Side-chain changes in a minibinder against a Bacteriovorax response regulatory domain

The target was a response regulatory domain-containing protein from an unclassified Bacteriovorax.

Target sequence: MASKIVLVDDDDKIAELSGQSLISKGYDVTIFTEPALAIEFILTHSDVDIIITDNIMPGINGQELIEKCYEERPDLKFILATGDDSSGIEISQYNNSVVIVPKPFKRKDLIDAIEAFK

Starting binder sequence: MSFAEKFVEKLNKRLDNYYLDVDEDDGIYDFIIRLPSNLSNWVYVYKDPEGIISVLGVGPKKQEESKDIDEIIDKTVELLKQ

Here is the predicted structure of the unmutated complex.
């Protein structure tokens, strides 16, 4: 059974490019530009395995999204896409369930991070 | 001539020195371009199999989409020098 991926980025173009590039590679990806809707979907769909989220987003940021989802589903794996402001990001509490991918990233960078969760 | 070779050929006419990280798979191309003078001011270029090319830079509304490689090169250089 293929892993179900949720991709979250409030920038419509980045979300579209990242999501479609993974879909074209055969991944099962559901794309959200609103973190609150993504969280609702994740917590109501037990078949979701991997969350790819941007860090800086209005309202609920990526670290808050991870915290909320991990609290309910500690089996989830997260890829946190972050820019130059990654200092102060605490991920040790998530037991290696969070991987940081620095921006800018290519399709291969996301695929490598997904594959690292084996 | 591949799209990557054509893109590099045109970029070389506009820039003397830059870093390029390129990947190609399934007719999709990803480029990350940076100038040595400002590594945090990257430009990302994505070309899909239908020939639509997207350029994204650092900052809000720093983007363009076109099938015309010359328009994309112009925007890439503009964003690298911002």
């Amino acid at each position: 059974m293929a892993s179900k991926i949720v991709l979250v980025d409030d920038d419509d173009k980045i979300a579209e490019l990242s999501g479609q590039s993974l879909i074209s590679k055969g991944y099962d990806v559901t794309i959200f530009t609103e973190p609150a809707l993504a969280i609702e979907f994740i917590l109501t769909h037990s078949d979701v395995d991997i969350i790819i989220t941007d860090n800086i987003m209005p309202g609920i940021n990526g670290q808050e999204l991870i915290e909320k989802c991990y609290e309910e589903r500690p089996d989830l794996k997260f890829i946190l896409a972050t820019g130059d402001d990654s200092s102060g990001i605490e991920i040790s509490q998530y037991n290696n369930s969070v991987v940081i991918v620095p921006k800018p990233f290519k399709r291969k960078d996301l695929i490598d991070a997904i594959e690292a969760f084996k | 001539m591949s799209f990557a070779e054509k893109f590099v050929e045109k970029l070389n006419k506009r820039l003397d020195n830059y870093y390029l990280d390129v990947d190609e798979d399934d007719g999709i191309y990803d480029f990350i371009i940076r100038l040595p003078s400002n590594l945090s001011n990257w430009v990302y270029v994505y070309k899909d199999p239908e020939g639509i090319i997207s350029v994204l830079g650092v900052g809000p509304k720093k983007q363009e989409e076109s099938k015309d490689i010359d328009e994309i090169i112009d925007k890439t250089v503009e964003l690298l020098k911002q």

Nothing here was measured: both the structures and the effects on binding were predicted by computer.

1. If D23N were made, binding would be expected to suffer. Binder Asp23, on the first strand, had rested against target Lys106 and Lys108. Asparagine is similar in size but uncharged, so lost attraction to these lysines was a plausible cause. The variant could not be placed reliably on the target, and the starting design remained the incumbent, the best so far.

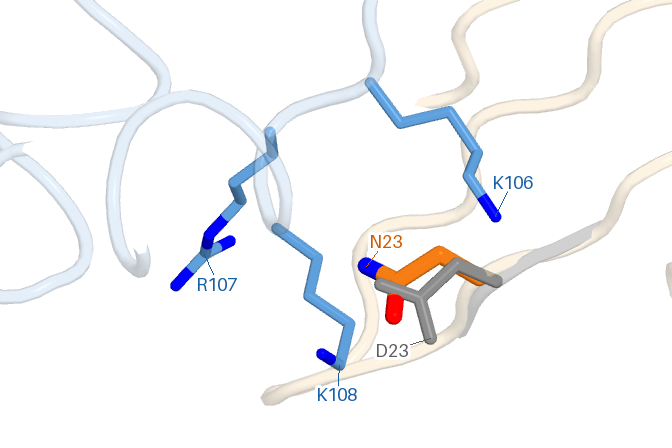
D23N beside target Lys106, Arg107 and Lys108, with the old side chain in gray, the new one in orange and target residues in blue. Dashes in these pictures mark polar contacts in a single prediction; some don't hold up in repeat predictions, and the text doesn't count them.

2. V22F was predicted to improve binding. Binder Val22, also on the first strand, only grazed target Lys106, and the larger, aromatic phenylalanine did no more, so the contacts did not explain the gain. This design became the incumbent, and Phe22 was carried forward.

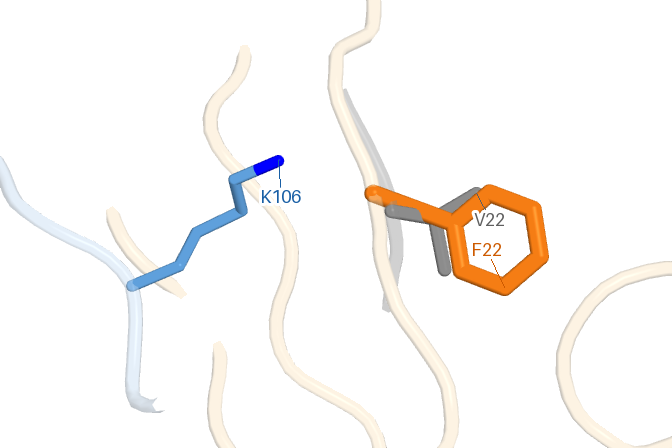
V22F in close-up with target Lys106.

3. Adding D26L to the binder was expected to make binding much weaker. From a loop, binder Asp26 had formed salt bridges, close pairings of opposite charges, with target Lys25 and Arg107. Leucine has no charge to offer either partner, which likely accounted for the loss. No trustworthy bound arrangement emerged, and the change was dropped.

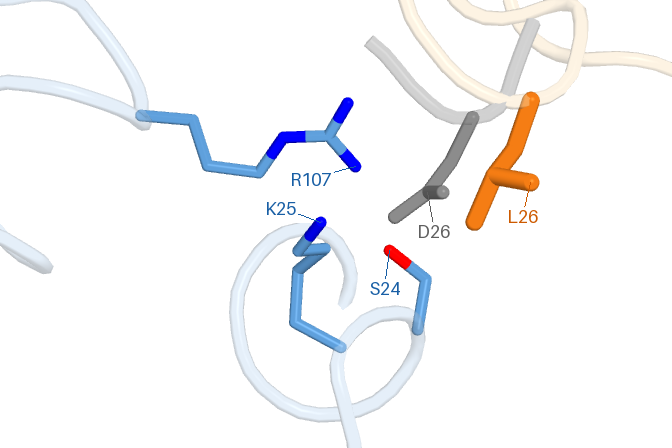
D26L with target Ser24, Lys25 and Arg107.

4. Introduced into the incumbent, D30E produced a predicted gain in binding. Binder Asp30, on the second strand, had lain against target Lys106 and hydrogen-bonded to the backbone of target Arg107. Glutamate preserved these interactions and also packed against Arg107, suggesting that its extra methylene gave useful reach without sacrificing charge. Binder Asp21 and Asp23 lost packing against target Lys106 and Lys108, respectively. The new incumbent carried V22F+D30E.

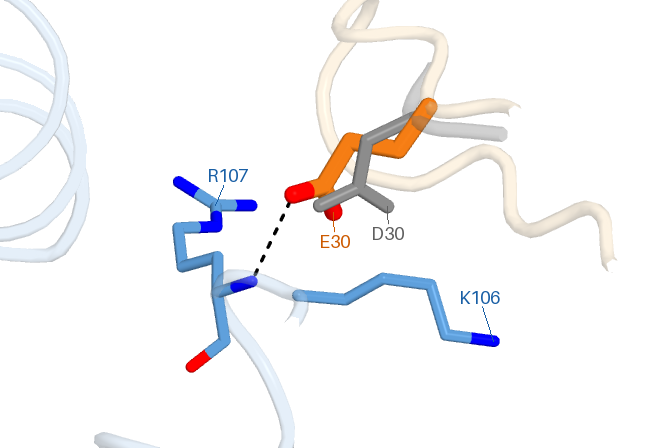
D30E alongside target Lys106 and Arg107.

5. Under D23V+I28N+E30D+R34Q, the interface was predicted to become much weaker. Valine removed the charge with which binder Asp23 paired with target Lys106, and E30D reversed the previous step. On the binder's second strand, Ile28 had lightly touched target Ser24 and Arg107, and Arg34 had brushed target Pro104. The changes to the acids were reasonable suspects, but the variant's placement was uncertain and no single cause was isolated. The incumbent stood.

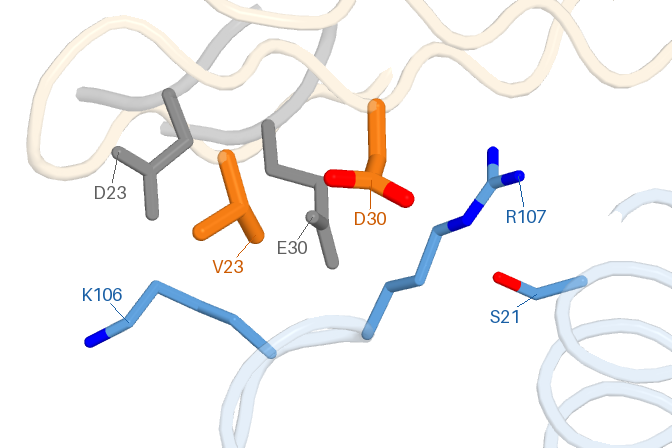
E30D and D23V with target Ser21, Lys106 and Arg107.

6. The W42F variant showed poorer computed binding. Binder Trp42 sat in a loop against target Pro104. Phenylalanine still met that proline, and binder Leu56 even gained contact with target Lys13. Aromatic faces pack well on proline rings, so the broader surface of tryptophan may have mattered, although the contacts alone did not show this. Trp42 was retained.

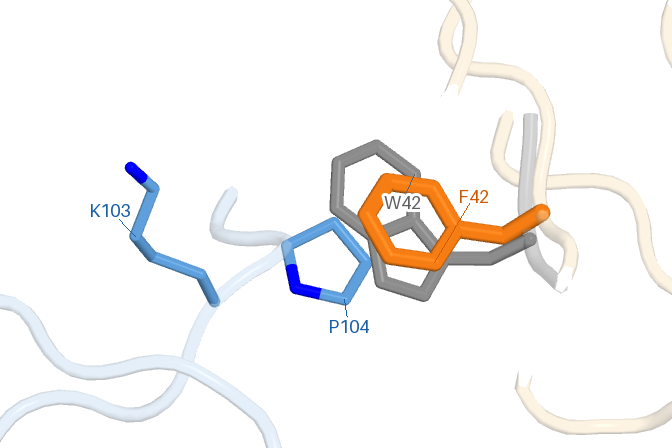
W42F next to target Lys103 and Pro104.

7. If D23E+E30D+L56I+E65R were made, predicted binding would be severely compromised. The design lengthened one acid and shortened another beside target Lys106, and reshaped binder Leu56, which had skimmed target Ile14 and Leu17 from the fourth strand. It also reversed the charge of binder Glu65, the fifth-strand salt-bridge partner of target Lys13. Repulsion there may have contributed, but the changes came together and gave no dependable complex to inspect. None was kept.

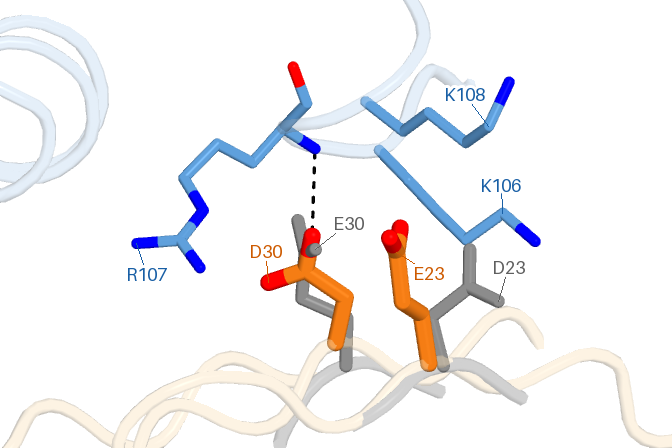
E30D and D23E with target Lys106, Arg107 and Lys108.

8. E30A+Y44H+L56I+E65R was predicted to impair binding greatly. Alanine stripped away the binder acid that had engaged target Lys106 and Arg107, while histidine put a smaller ring in place of the binder's third-strand Tyr44, which had lightly touched target Phe105 and Lys106. L56I recurred, as did the charge reversal opposite target Lys13. Poorer charge complementarity was a likely explanation, though the new contacts could not be established. The incumbent was unchanged.

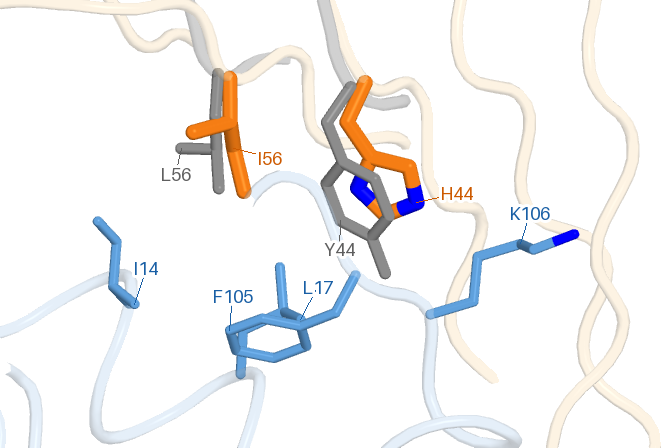
L56I and Y44H, with the variant laid onto the earlier design's pose, near target Ile14, Leu17, Phe105 and Lys106.

9. Adding I52T to the binder was expected to leave binding about the same. Neither binder Ile52, on the fourth strand, nor the smaller, more polar threonine made lasting contact with the target, which probably explained the tolerance. The change was not carried forward.

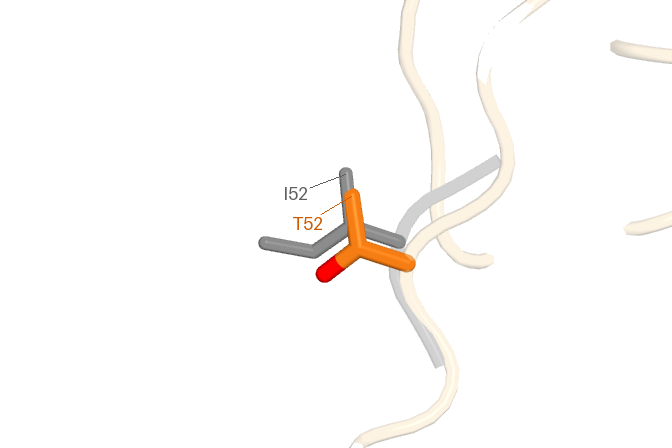
I52T, with no target residue close enough to be drawn.

10. Introduced into the incumbent, which now carried Glu30, D26L again produced a large predicted loss in binding. This time the new contacts could be read: binder Leu26 leaned on target Lys25, but the aspartate's salt bridges to target Lys25 and Arg107 were gone. Nonpolar packing appeared to be a poor substitute for charge pairing in this loop, and Asp26 stayed.

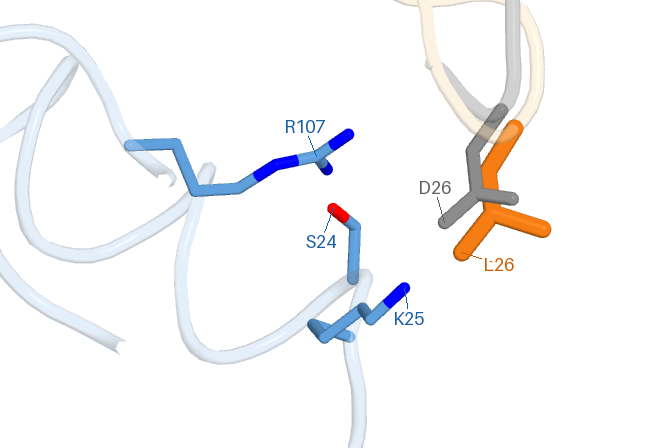
D26L shown beside target Ser24, Lys25 and Arg107.

11. Under S54Y, the modelled interface became neither clearly stronger nor clearly weaker. Binder Ser54, on the fourth strand, had scarcely reached target Leu17, whereas the tyrosine ring settled against it. Elsewhere, binder Trp42 gained packing with target Lys103, while a backbone hydrogen bond between binder Asp25 and target Arg107 disappeared. These shifts may have offset one another, and the incumbent held.

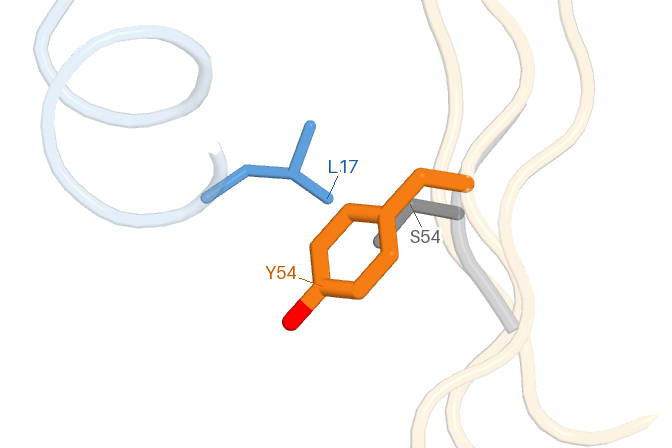
S54Y in close-up with target Leu17.

12. The E65S variant showed poorer predicted binding. Binder Glu65 had formed a salt bridge with target Lys13, but the short, neutral serine found no regular partner. The backbone hydrogen bond between binder Asp25 and target Arg107 was also lost. Because this change came alone, it suggested that an acid at position 65 was itself useful. Serine was rejected.

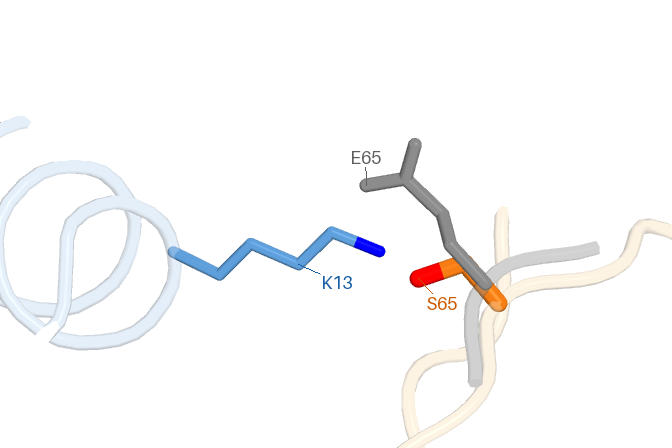
E65S shown with target Lys13.

13. If E30K were made, binding would be expected to suffer badly. Binder Glu30 had nestled against target Lys106 and Arg107 and hydrogen-bonded to the arginine's backbone. A lysine side chain cannot accept such a bond and would presumably repel both basic neighbours. The variant had no convincing position on the target, and Glu30 remained.

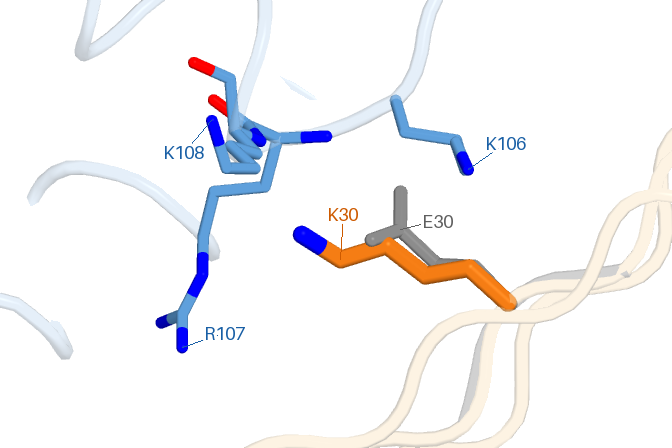
E30K, with the variant laid onto the earlier design's pose, beside target Lys106, Arg107 and Lys108.

14. N17D+S40E+S54E+E65D was predicted to impair binding by a wide margin. In the binder's loops, position 17 still had no stable target contact and position 40 still just grazed target Asp84. Binder Glu54 traded serine's slight contact with target Leu17 for a salt bridge to target Lys13, which binder Asp65 also engaged, while binder Tyr46 lost its packing against target Ser21. An acid near Asp84, or one near the hydrophobic Leu17, may have been costly, but neither was tested alone. An added salt bridge was no guarantee of improvement, and the design was discarded.

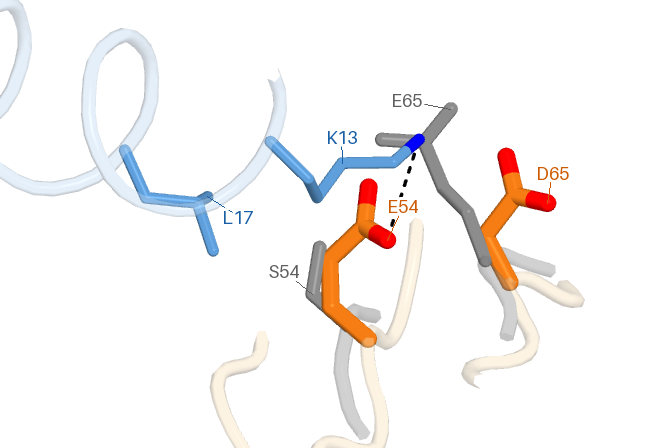
S54E and E65D with target Lys13 and Leu17.

15. Adding D21Y to the binder was expected to make binding far weaker. Binder Asp21, on the first strand, had formed a salt bridge with target Lys106, and tyrosine merely lay against that lysine. Binder Tyr44 gained contact with target Pro104, but binder Asp23 lost its packing against Lys106, and the backbone hydrogen bond between binder Asp25 and target Arg107 vanished. As at position 26, bulk seemed unable to replace charge. Asp21 was kept.

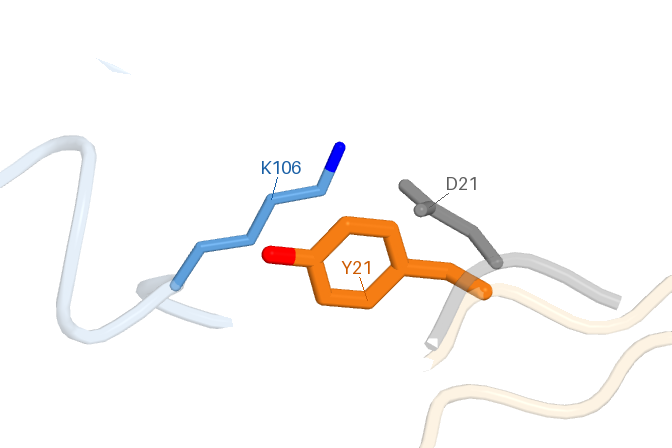
D21Y next to target Lys106.

16. Introduced into the incumbent, D23E+W42Y+Y44D+E65Q produced a large computed loss in binding. The design lengthened the acid paired with target Lys106, shrank the ring on target Pro104, replaced an aromatic residue near target Phe105 with an acid, and neutralized the partner of target Lys13. Other substitutions at binder positions 42 and 65 had already fared poorly alone, but blame could not be divided here. No reliable complex was obtained, and the incumbent stood.

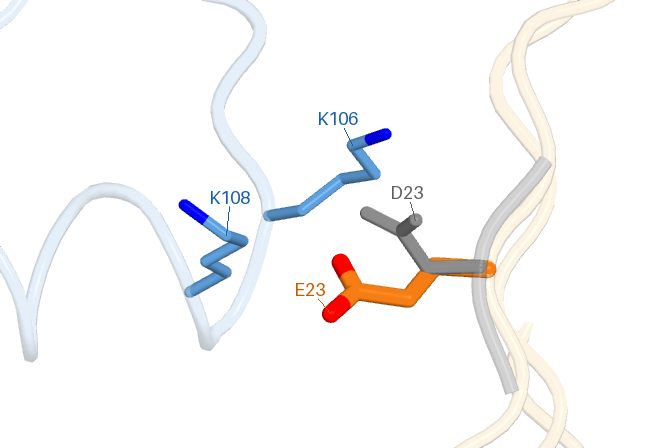
D23E with target Lys106 and Lys108.

17. Under Y44M, the interface was predicted to become weaker. Binder Tyr44 had made glancing contact with target Phe105 and Lys106, and methionine retained only the touch on Phe105. A rigid aromatic ring may have filled this space better than a flexible chain, though such light contacts offered thin evidence. Tyr44 stayed.

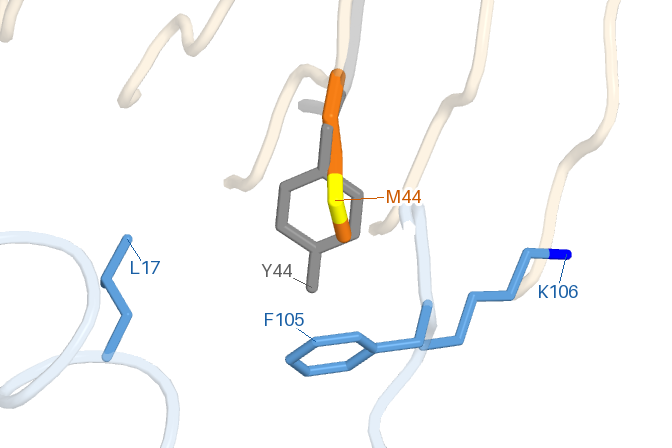
Y44M among target Leu17, Phe105 and Lys106.

18. The I28M variant showed poorer modelled binding. Binder Ile28 had only brushed target Ser24 and Arg107. The longer methionine packed against Arg107, but binder Tyr46, on the third strand, lost its packing against target Ser21. The local gain may have disturbed the fit nearby, and the change was not adopted.

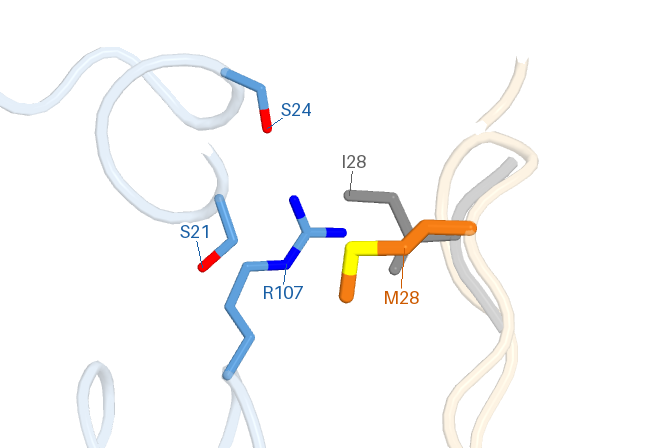
I28M with target Ser21, Ser24 and Arg107.

19. If S54Y+L56I+Q63S+E65D were made, binding would be expected to improve. On the binder's fourth strand, Tyr54 and Ile56 turned marginal contacts into packing against target Leu17 and Ile14, respectively. On its fifth, Ser63 kept glutamine's contact with target Lys13 and added a hydrogen bond to target Asp11, while Asp65 preserved the salt bridge to Lys13. Binder Trp42 gained contact with target Lys103. Target Arg107 now packed against binder Ile28 instead of Glu30 and lost its backbone hydrogen bond with binder Asp25. Fuller coverage of the hydrophobic patch plausibly helped, but S54Y alone had been roughly neutral, and no single change could be credited. This design became the incumbent.

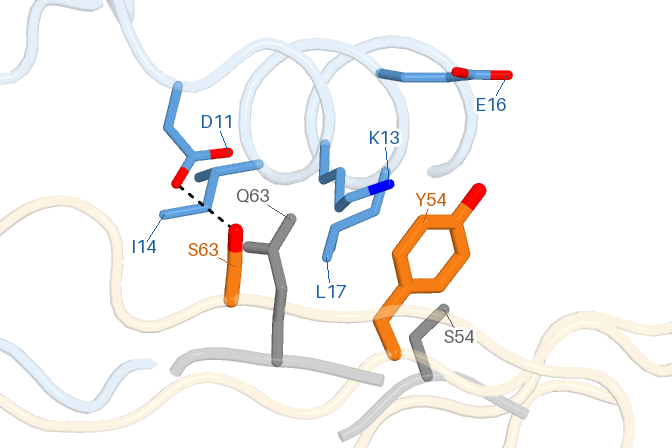
S54Y and Q63S with target Asp11, Lys13, Ile14, Glu16 and Leu17.

The best design overall was design 19, which carried V22F+D30E+S54Y+L56I+Q63S+E65D and was predicted to bind far better than the start, with a confidently modelled interface.

Final binder sequence: MSFAEKFVEKLNKRLDNYYLDFDEDDGIYEFIIRLPSNLSNWVYVYKDPEGIIYVIGVGPKKSEDSKDIDEIIDKTVELLKQ

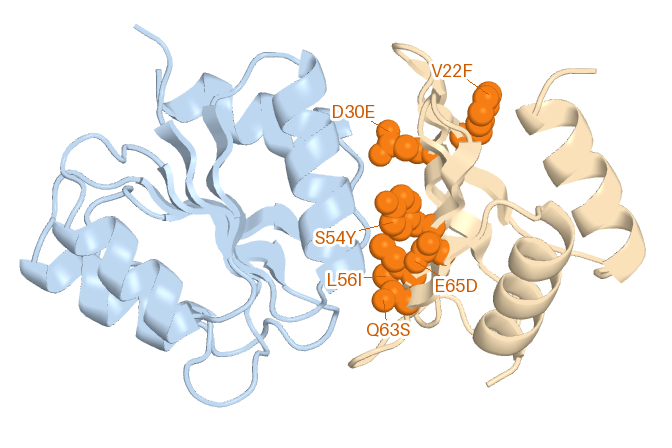
The whole final complex, with the target in pale blue, the binder in pale orange and the side chains that differ from the start as orange spheres.

Taken together, the predictions favored a binder that met the target's basic residues with acids. In the final model, binder Asp21, Asp23 and Glu30 gathered around target Lys106, binder Asp25 and Asp26 paired with target Lys25 and Arg107, and binder Asp65 paired with target Lys13. Glutamate was preferred to aspartate at binder position 30, whereas either acid could form the salt bridge at 65.

Between these charged sites, the predictions favored aromatic and branched nonpolar side chains. Binder Trp42, which outperformed phenylalanine, covered target Pro104 together with binder Ile32. Binder Tyr44, Tyr46 and Tyr54 surrounded target Leu17, and binder Ile56 met target Ile14. Among binder residues, Tyr54, Ile56, Ser63 and Asp65 were favored only as a set, Phe22 helped for no evident reason, and Asp25, Ile32 and Tyr46 were never varied.

The predictions argued against removing the binder's negative charge at 21, 23, 26 or 65, reversing it at 30, or placing methionine at 28 or 44. They also cautioned against adding acids indiscriminately: the favored binder kept its contacting acids opposite lysine and arginine and offered nonpolar surface to the target's hydrophobic patch.